Q: A leucine sits in a loop of this target, beside a helix lined with glutamines and charged side chains. The protein is a DUF982 domain-containing protein from Hyphomicrobiales, and the binder is a nanobody, numbered sequentially along its chain.

The target sequence is: MDDKRFPVPVVIRIGEARSRVVASAWEAVECLKTYWPRNRDRSYRQALQTCLDALDGLKPVAKARRAFVHAAKEAGLILRSASTRNRTGHGRTADGI

The starting nanobody is: EVQLVESGGGLVQAGGSLRLSCAASGFTVSSYNMYWYRQAPGKQRVVVASIEEDGDTLYSNSVKGRFTISRDNAKNTVYLQMNSLKPEDTAVYYCARLAYDGGDWHRHWGQGTQVTVSS

Predicted complex (target, then binder):
Amino acid sequence: MDDKRFPVPVVIRIGEARSRVVASAWEAVECLKTYWPRNRDRSYRQALQTCLDALDGLKPVAKARRAFVHAAKEAGLILRSASTRNRTGHGRTADGI
Amino acid sequence: EVQLVESGGGLVQAGGSLRLSCAASGFTVSSYNMYWYRQAPGKQRVVVASIEEDGDTLYSNSVKGRFTISRDNAKNTVYLQMNSLKPEDTAVYYCARLAYDGGDWHRHWGQGTQVTVSS
Repeated sequence: MDDKRFPVPVVIRIGEARSRVVASAWEAVECLKTYWPRNRDRSYRQALQTCLDALDGLKPVAKARRAFVHAAKEAGLILRSASTRNRTGHGRTADGI
Repeated sequence: EVQLVESGGGLVQAGGSLRLSCAASGFTVSSYNMYWYRQAPGKQRVVVASIEEDGDTLYSNSVKGRFTISRDNAKNTVYLQMNSLKPEDTAVYYCARLAYDGGDWHRHWGQGTQVTVSS
């Protein structure tokens, strides 16, 4: 099964002082399974389904990343997306495309 | 409680058609993404098609243009119309939904229905 790499990794908080760099739909599914809060609402289910669909080849990986980020934001787990190009001018400031 | 019962499989010659049904109980099919998977002898179970809550449909490349997923919300049933069947389509076909158990998830499967396509 192809792990479907994200174009830009997502950094999430997975504990009190711990974070995880999530670089693929496969890693996103593992995080959704392992680290999500007890309240697993619609955004959690949509993220899980979309990431699984991407791993199956039914959906683009970019959609999986967007759904995962949305669910992580609603769960209060978002730090910032990792920047690929520090101060060379291609990194975005706040929203980390 | 949650049950998925597949039916409509059988033996058909290449080029023929079959319509599979998945009767669901214990939940409303229009509230979930619903899937068809298949498992050929000695192979892993793989996705064939899905129908999303909003009615959008998706297909694996191997079945695009030949298979159509649909649902009848009044009967709480999902269908797979399979046309232009090939011997490579021989498999047990499973209807599926994601299930969420406390802090975990798994796919909830039916018992499967055998489709055999002869040359």

How do the two meet?

A: Every structure and outcome here is computed, and nothing is measured. That leucine, target L58, lies against binder Y35, V47 and L58. Binder E52 and E53 pair with target K59 and R42, while CDR3 covers target Y44, L48 and L52. Each mutant is built on, and compared with, the best design so far, called the template.

Q: What does G103R in CDR3 do?

A: Predicted affinity is far lower, so the template stays. Binder G103 makes a backbone hydrogen bond to target R40, and the mutant cannot be placed on the target with confidence. Losing glycine's flexibility or putting two arginines close together might matter in this template, but no contacts establish a cause.

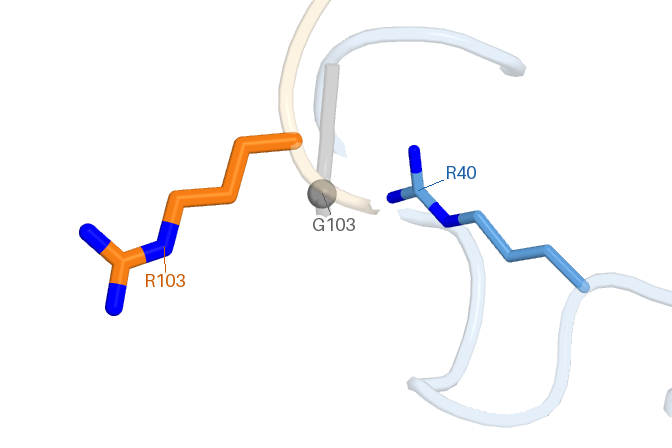
G103R is overlaid on the template's pose near target R40, with the old residue gray, the new one orange and the target blue. Throughout, dashed lines are the polar contacts of just the one model drawn; only those that persist from model to model count as bonds in the text.

Q: How about Y100W+G102K, in the same loop?

A: The pair is far inferior by the score. Binder Y100 rests on target Y44, R45 and L48, and G102 grazes target R40, but the mutant has no reliable pose. The larger ring or the added positive charge could be responsible.

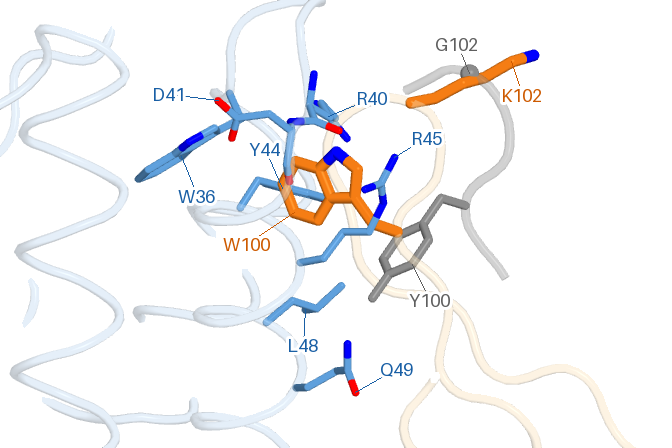
Y100W+G102K is overlaid on the template's pose near target R40, Y44, R45 and L48.

Q: And N33Q+Y35F in CDR1?

A: Predicted binding is greatly reduced. Binder N33 lies against target Q49, and Y35 hydrogen-bonds to target D53. Phenylalanine lacks the hydroxyl for that bond, and glutamine needs more room than asparagine. No convincing complex emerges, and neither swap can be blamed alone.

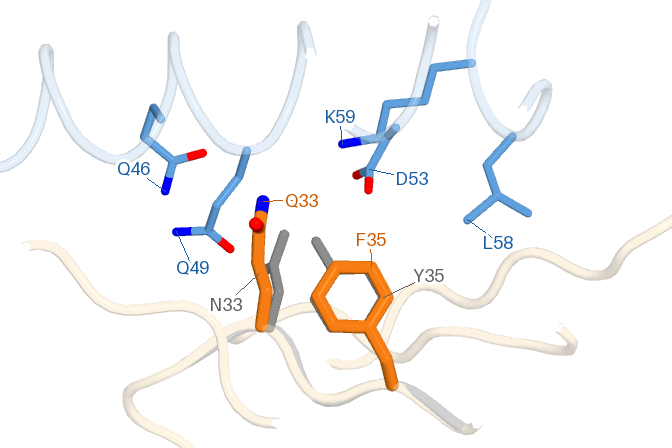
N33Q+Y35F is overlaid on the template's pose near target Q49, D53 and L58.

Q: What comes of L58F in the binder's CDR2?

A: Predicted affinity is higher, and this mutant becomes the template. Phenylalanine keeps leucine's contacts with target L58 and K59 and also reaches K63. A broad ring plausibly suits the hydrocarbon stems of those lysines. Binder E52 gains a salt bridge to K63 and N33 a hydrogen bond to target Q46, although framework residues Y37 and V47 lose contact with target D56.

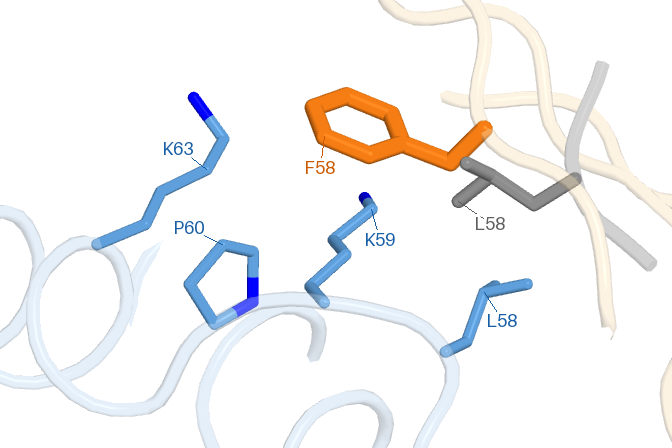
Binder L58F is shown with target L58, K59, P60 and K63.

Q: What about F58Y at that position?

A: It is computed to be strongly unfavorable, so F58 stays. Tyrosine touches the same three target residues and adds a hydrogen bond to K63. However, binder N33 and E53 both lose hydrogen bonds to target Q46, and E53 stops resting on target R42. In this template, those distant losses may outweigh the local gain.

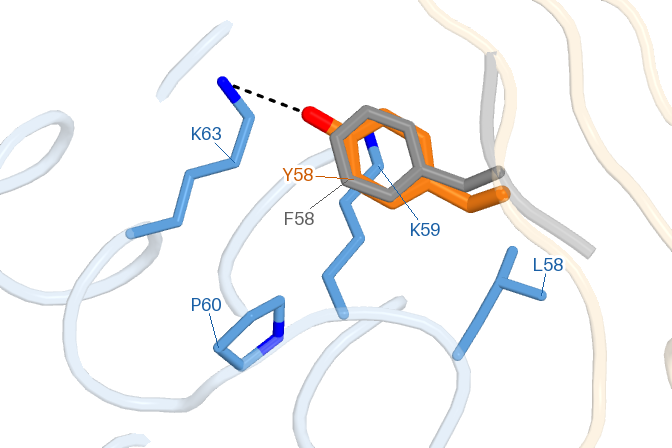
F58Y is shown with target L58, K59, P60 and K63.

Q: How does N33T fare?

A: Predicted binding is essentially unchanged, and N33 is kept. Threonine, also small and polar, preserves the packing and hydrogen bond with target Q49 but drops the bond to Q46. That one bond therefore seems dispensable here.

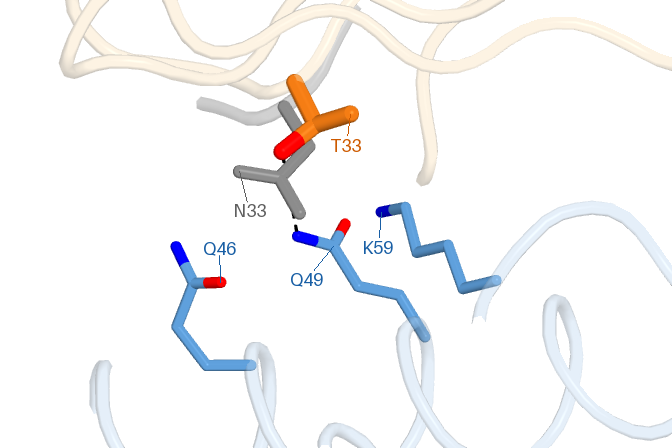
N33T appears beside target Q46, Q49 and K59.

Q: What happens with E52D in CDR2?

A: Predicted binding is improved, and D52 joins F58 in the template. Glutamate lies against target K59 and forms salt bridges with both K59 and K63, whereas aspartate keeps only the K59 bridge. The contacts do not explain the gain, though a shorter side chain may give up less freedom on pairing.

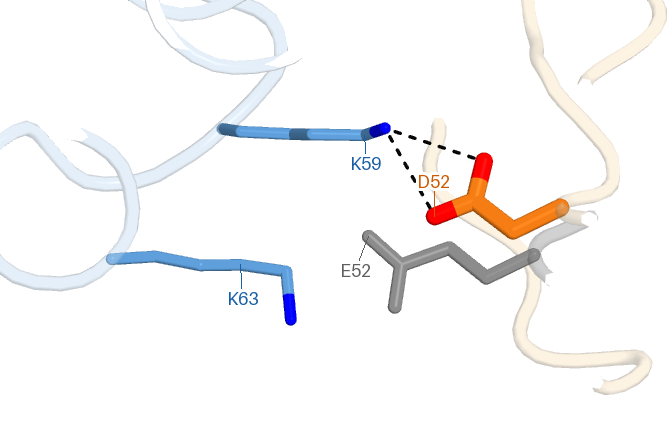
E52D appears beside target K59 and K63.

Q: And W105I in CDR3?

A: This mutant is inferior by the score. Tryptophan spans target K33, L48 and L52, while isoleucine reaches only L48, and binder L98 loses its own contact with L48. The smaller side chain probably leaves too much of this largely hydrophobic patch uncovered.

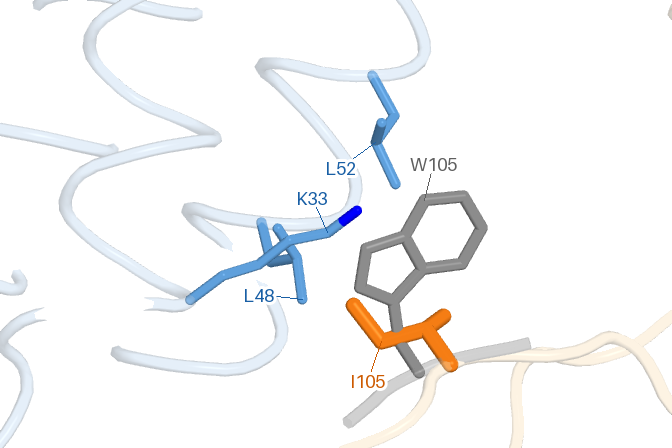
W105I is drawn with target K33, L48 and L52.

Q: What does F58T+Y100F give?

A: Predicted affinity is much lower. Threonine still touches target L58 and K59 but misses K63. At binder position 100, phenylalanine gives up the packing and hydrogen bond with target R40 and sits on Y44, R45 and L48. Both swaps lose something, so this pair alone cannot assign the cost.

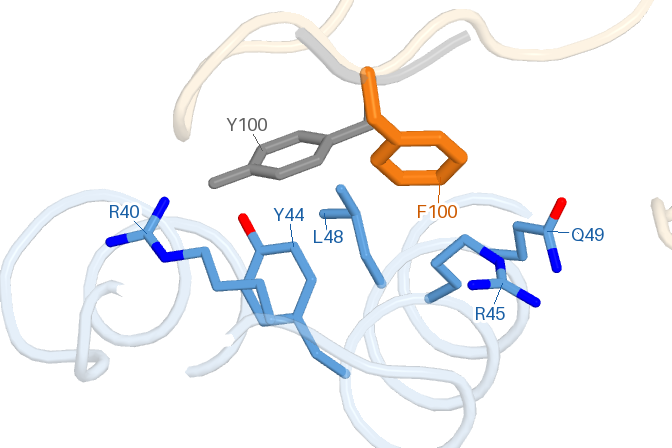
The Y100F swap is drawn with target R40, Y44, R45 and L48.

Q: How about L98Y in CDR3?

A: The swap is computed to be unfavorable. Leucine contacts target L48 and Q49, while tyrosine shifts to Q49 and L52. Binder F58 also loses target K63, and N33 trades target Q46 for other hydrogen bonds. The bulkier residue may nudge the whole nanobody along the helix.

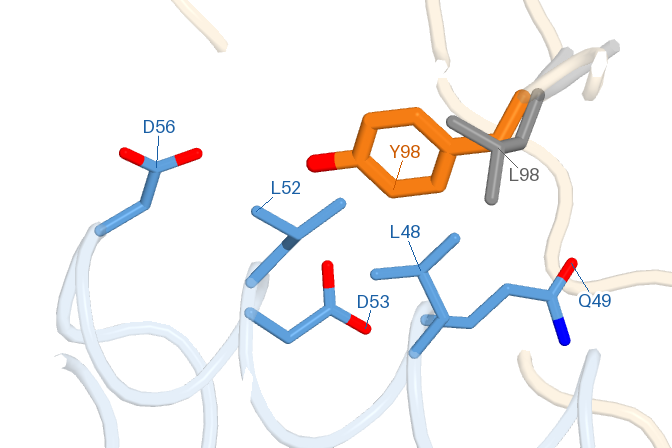
L98Y is shown among target L48, Q49, L52 and D53.

Q: What about S50I+F58R, both in CDR2?

A: Predicted binding is sharply reduced. Binder S50 only skims target L58 and K59, where F58 is seated, and the mutant has no dependable placement. Arginine would bring positive charge toward target K59 and K63, and isoleucine could crowd the loop, but both explanations are inferences.

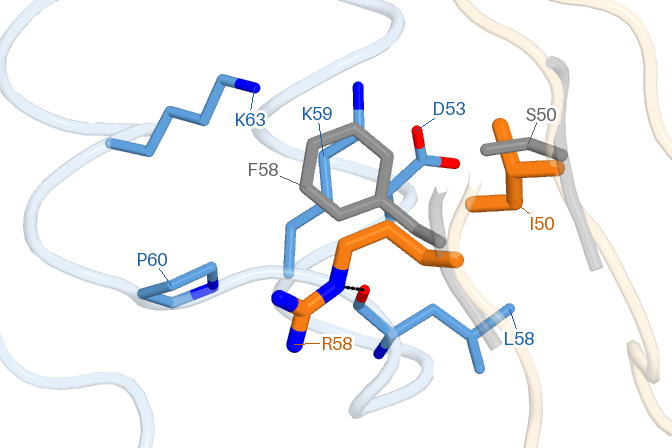
S50I+F58R is shown with target D53, L58, K59 and K63.

Q: And F58T by itself?

A: It is far inferior by the score. The contact with target K63 disappears, as does the bond from binder N33 to target Q46. Threonine seems too small to replace the ring, and this swap alone could account for the result of F58T+Y100F.

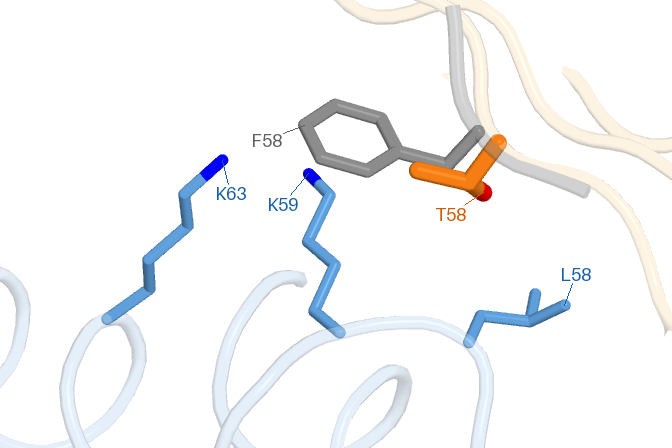
F58T appears beside target L58, K59 and K63.

Q: What comes of F58L+G103D?

A: Predicted affinity is far lower. In the template, F58 covers target L58, K59 and K63, and G103 just brushes target R40. The mutant yields no trustworthy pose. Leucine already ranks below phenylalanine at binder position 58, but the share due to aspartate is unknown.

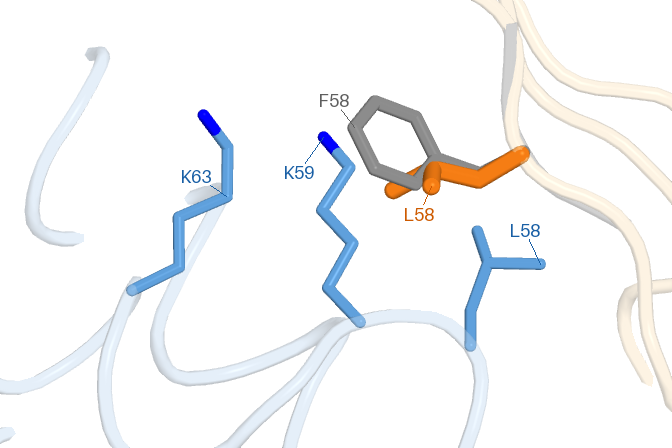
The F58L swap is overlaid on the template's pose near target L58, K59 and K63.

Q: How does F58Y+G103R fare?

A: It is superior by the score, and the template now carries D52, Y58 and R103. Tyrosine adds target P60 to the ring's contacts with L58, K59 and K63. Where glycine brushes target R40, arginine merely brushes N39. Binder W105 moves off target L52 onto Y44 and R45, and Y100 leaves Y44, which suggests that CDR3 settles differently.

Each swap alone is computed to be strongly unfavorable in an earlier template with E52. They may depend on each other or on D52, and neither can take sole credit.

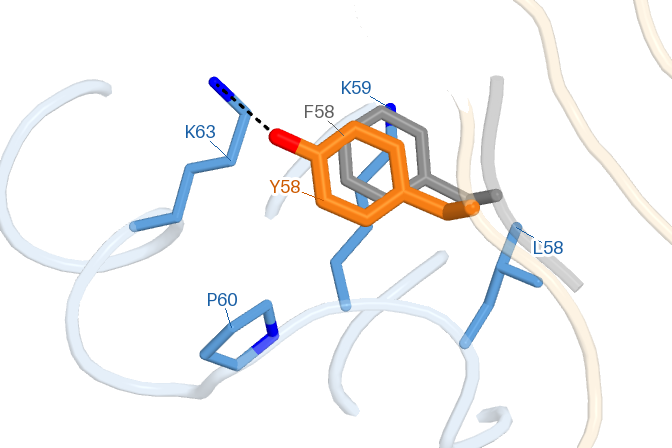
The F58Y swap is drawn with target L58, K59, P60 and K63.

Q: What does N33E do?

A: Predicted affinity is about level, so N33 stays. Asparagine bonds to target Q46 and rests on Q49. Glutamate bonds to Q49 and pairs with target K59, but sits near the like charge of target D53. Binder D52 and E53 lose their bridges to K59 and R42, so gains and losses may cancel.

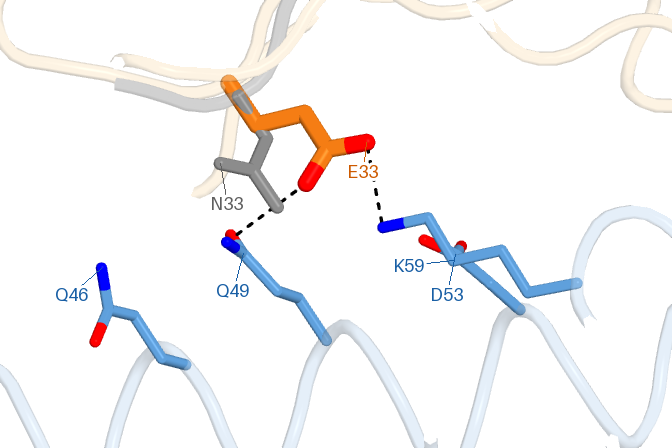
N33E is shown among target Q46, Q49, D53 and K59.

Q: And Y35L in CDR1?

A: Predicted binding is reduced. Tyrosine lies against target D53 and L58 and hydrogen-bonds to D53, while leucine hardly reaches either. With no other contacts changing, the lost reach and hydroxyl are the likely cause.

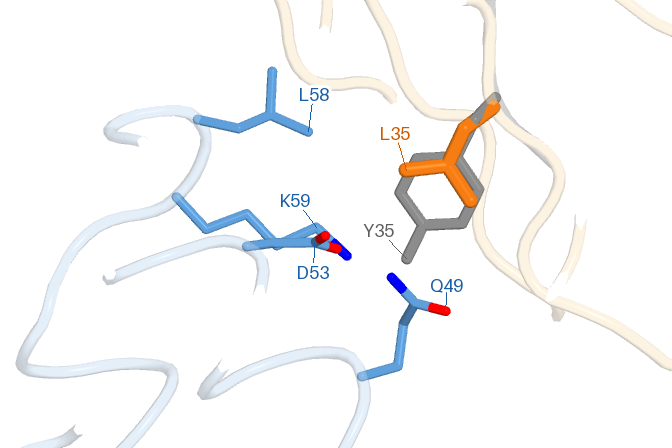
Y35L appears with target Q49, D53 and L58.

Q: What happens with Y100F+D104G?

A: Predicted binding is about the same, and the template stays. The ring at binder position 100 moves from target R40 to R45, L48 and Q49, while position 104 has no lasting contact either way. Binder L98, R103 and W105 gain contacts, but S31, Y32 and E53 lose theirs with target R45. It looks like an even trade.

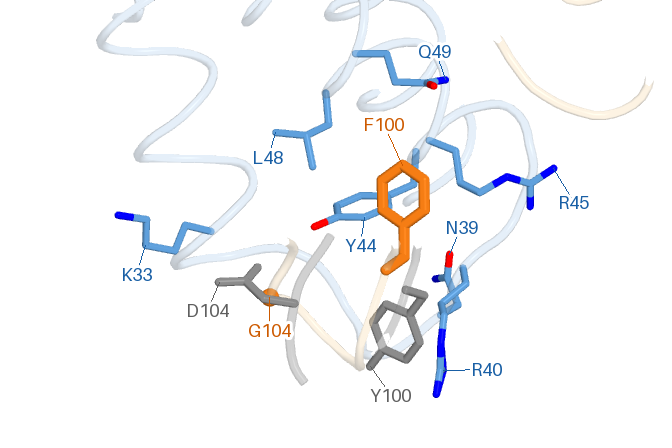
Y100F+D104G is drawn with target K33, R40, R45, L48 and Q49.

Q: How about E53I in CDR2?

A: Predicted affinity is much lower. Glutamate forms salt bridges with target R42 and R45 and a hydrogen bond with Q46. Isoleucine can only lean on Q46, so the cost probably comes from depriving both arginines of this acidic partner.

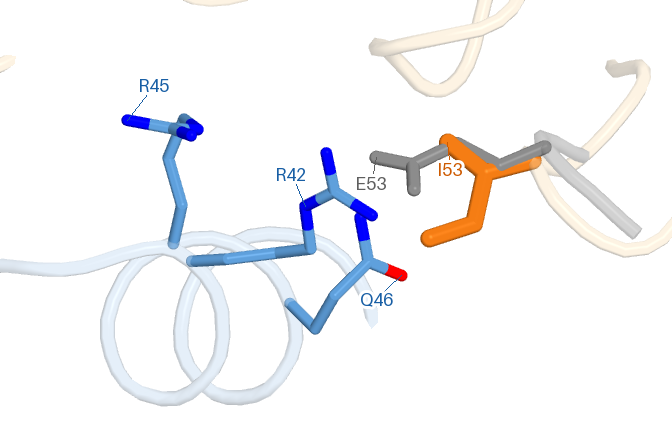
E53I is shown with target R42, R45 and Q46.

Q: What does Y58S give?

A: It is computed to be strongly unfavorable. Serine touches target L58 and K59 but loses P60 and K63. Binder Y35 also slips off target L58, and D52 loses its bridge to K59, suggesting that the ring helps seat its neighbors.

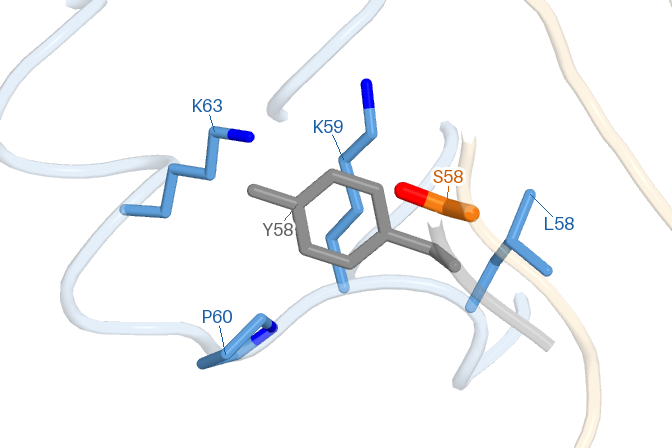
Y58S appears beside target L58, K59, P60 and K63.

Q: Which design ranks highest overall?

A: The one with E52D+L58Y+G103R, whose predicted affinity is far higher than the starting nanobody's and whose interface is modelled with confidence.

Its sequence is: EVQLVESGGGLVQAGGSLRLSCAASGFTVSSYNMYWYRQAPGKQRVVVASIDEDGDTYYSNSVKGRFTISRDNAKNTVYLQMNSLKPEDTAVYYCARLAYDGRDWHRHWGQGTQVTVSS

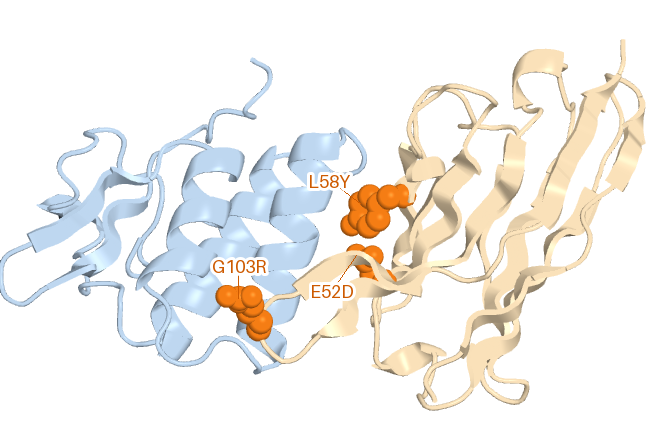
The whole complex shows the target in pale blue and the binder in pale orange, with the side chains changed by E52D+L58Y+G103R as orange spheres.

Q: So what does this target want from a binder?

A: The predictions favor an aromatic ring at binder position 58, spread across target L58, K59 and K63. Phenylalanine outranks leucine, while tyrosine is favored only in the design that also has D52 and R103. They favor acidic side chains facing the target's basic ones, with aspartate at 52 for K59 and glutamate at 53 for R42 and R45. Along the helix, they favor binder Y35 against target D53, and binder L98 and W105 over target L48.

There is some latitude at binder position 33, which accepts threonine or glutamate, and Y100F+D104G is neutral as a pair. Arginine at 103 depends on its context. The swaps to avoid, by these predictions, put a small polar residue at 58, replace the acid at 53 with a hydrophobic side chain, trade the rings at 35 or 105 for aliphatic ones, or enlarge 98 to tyrosine.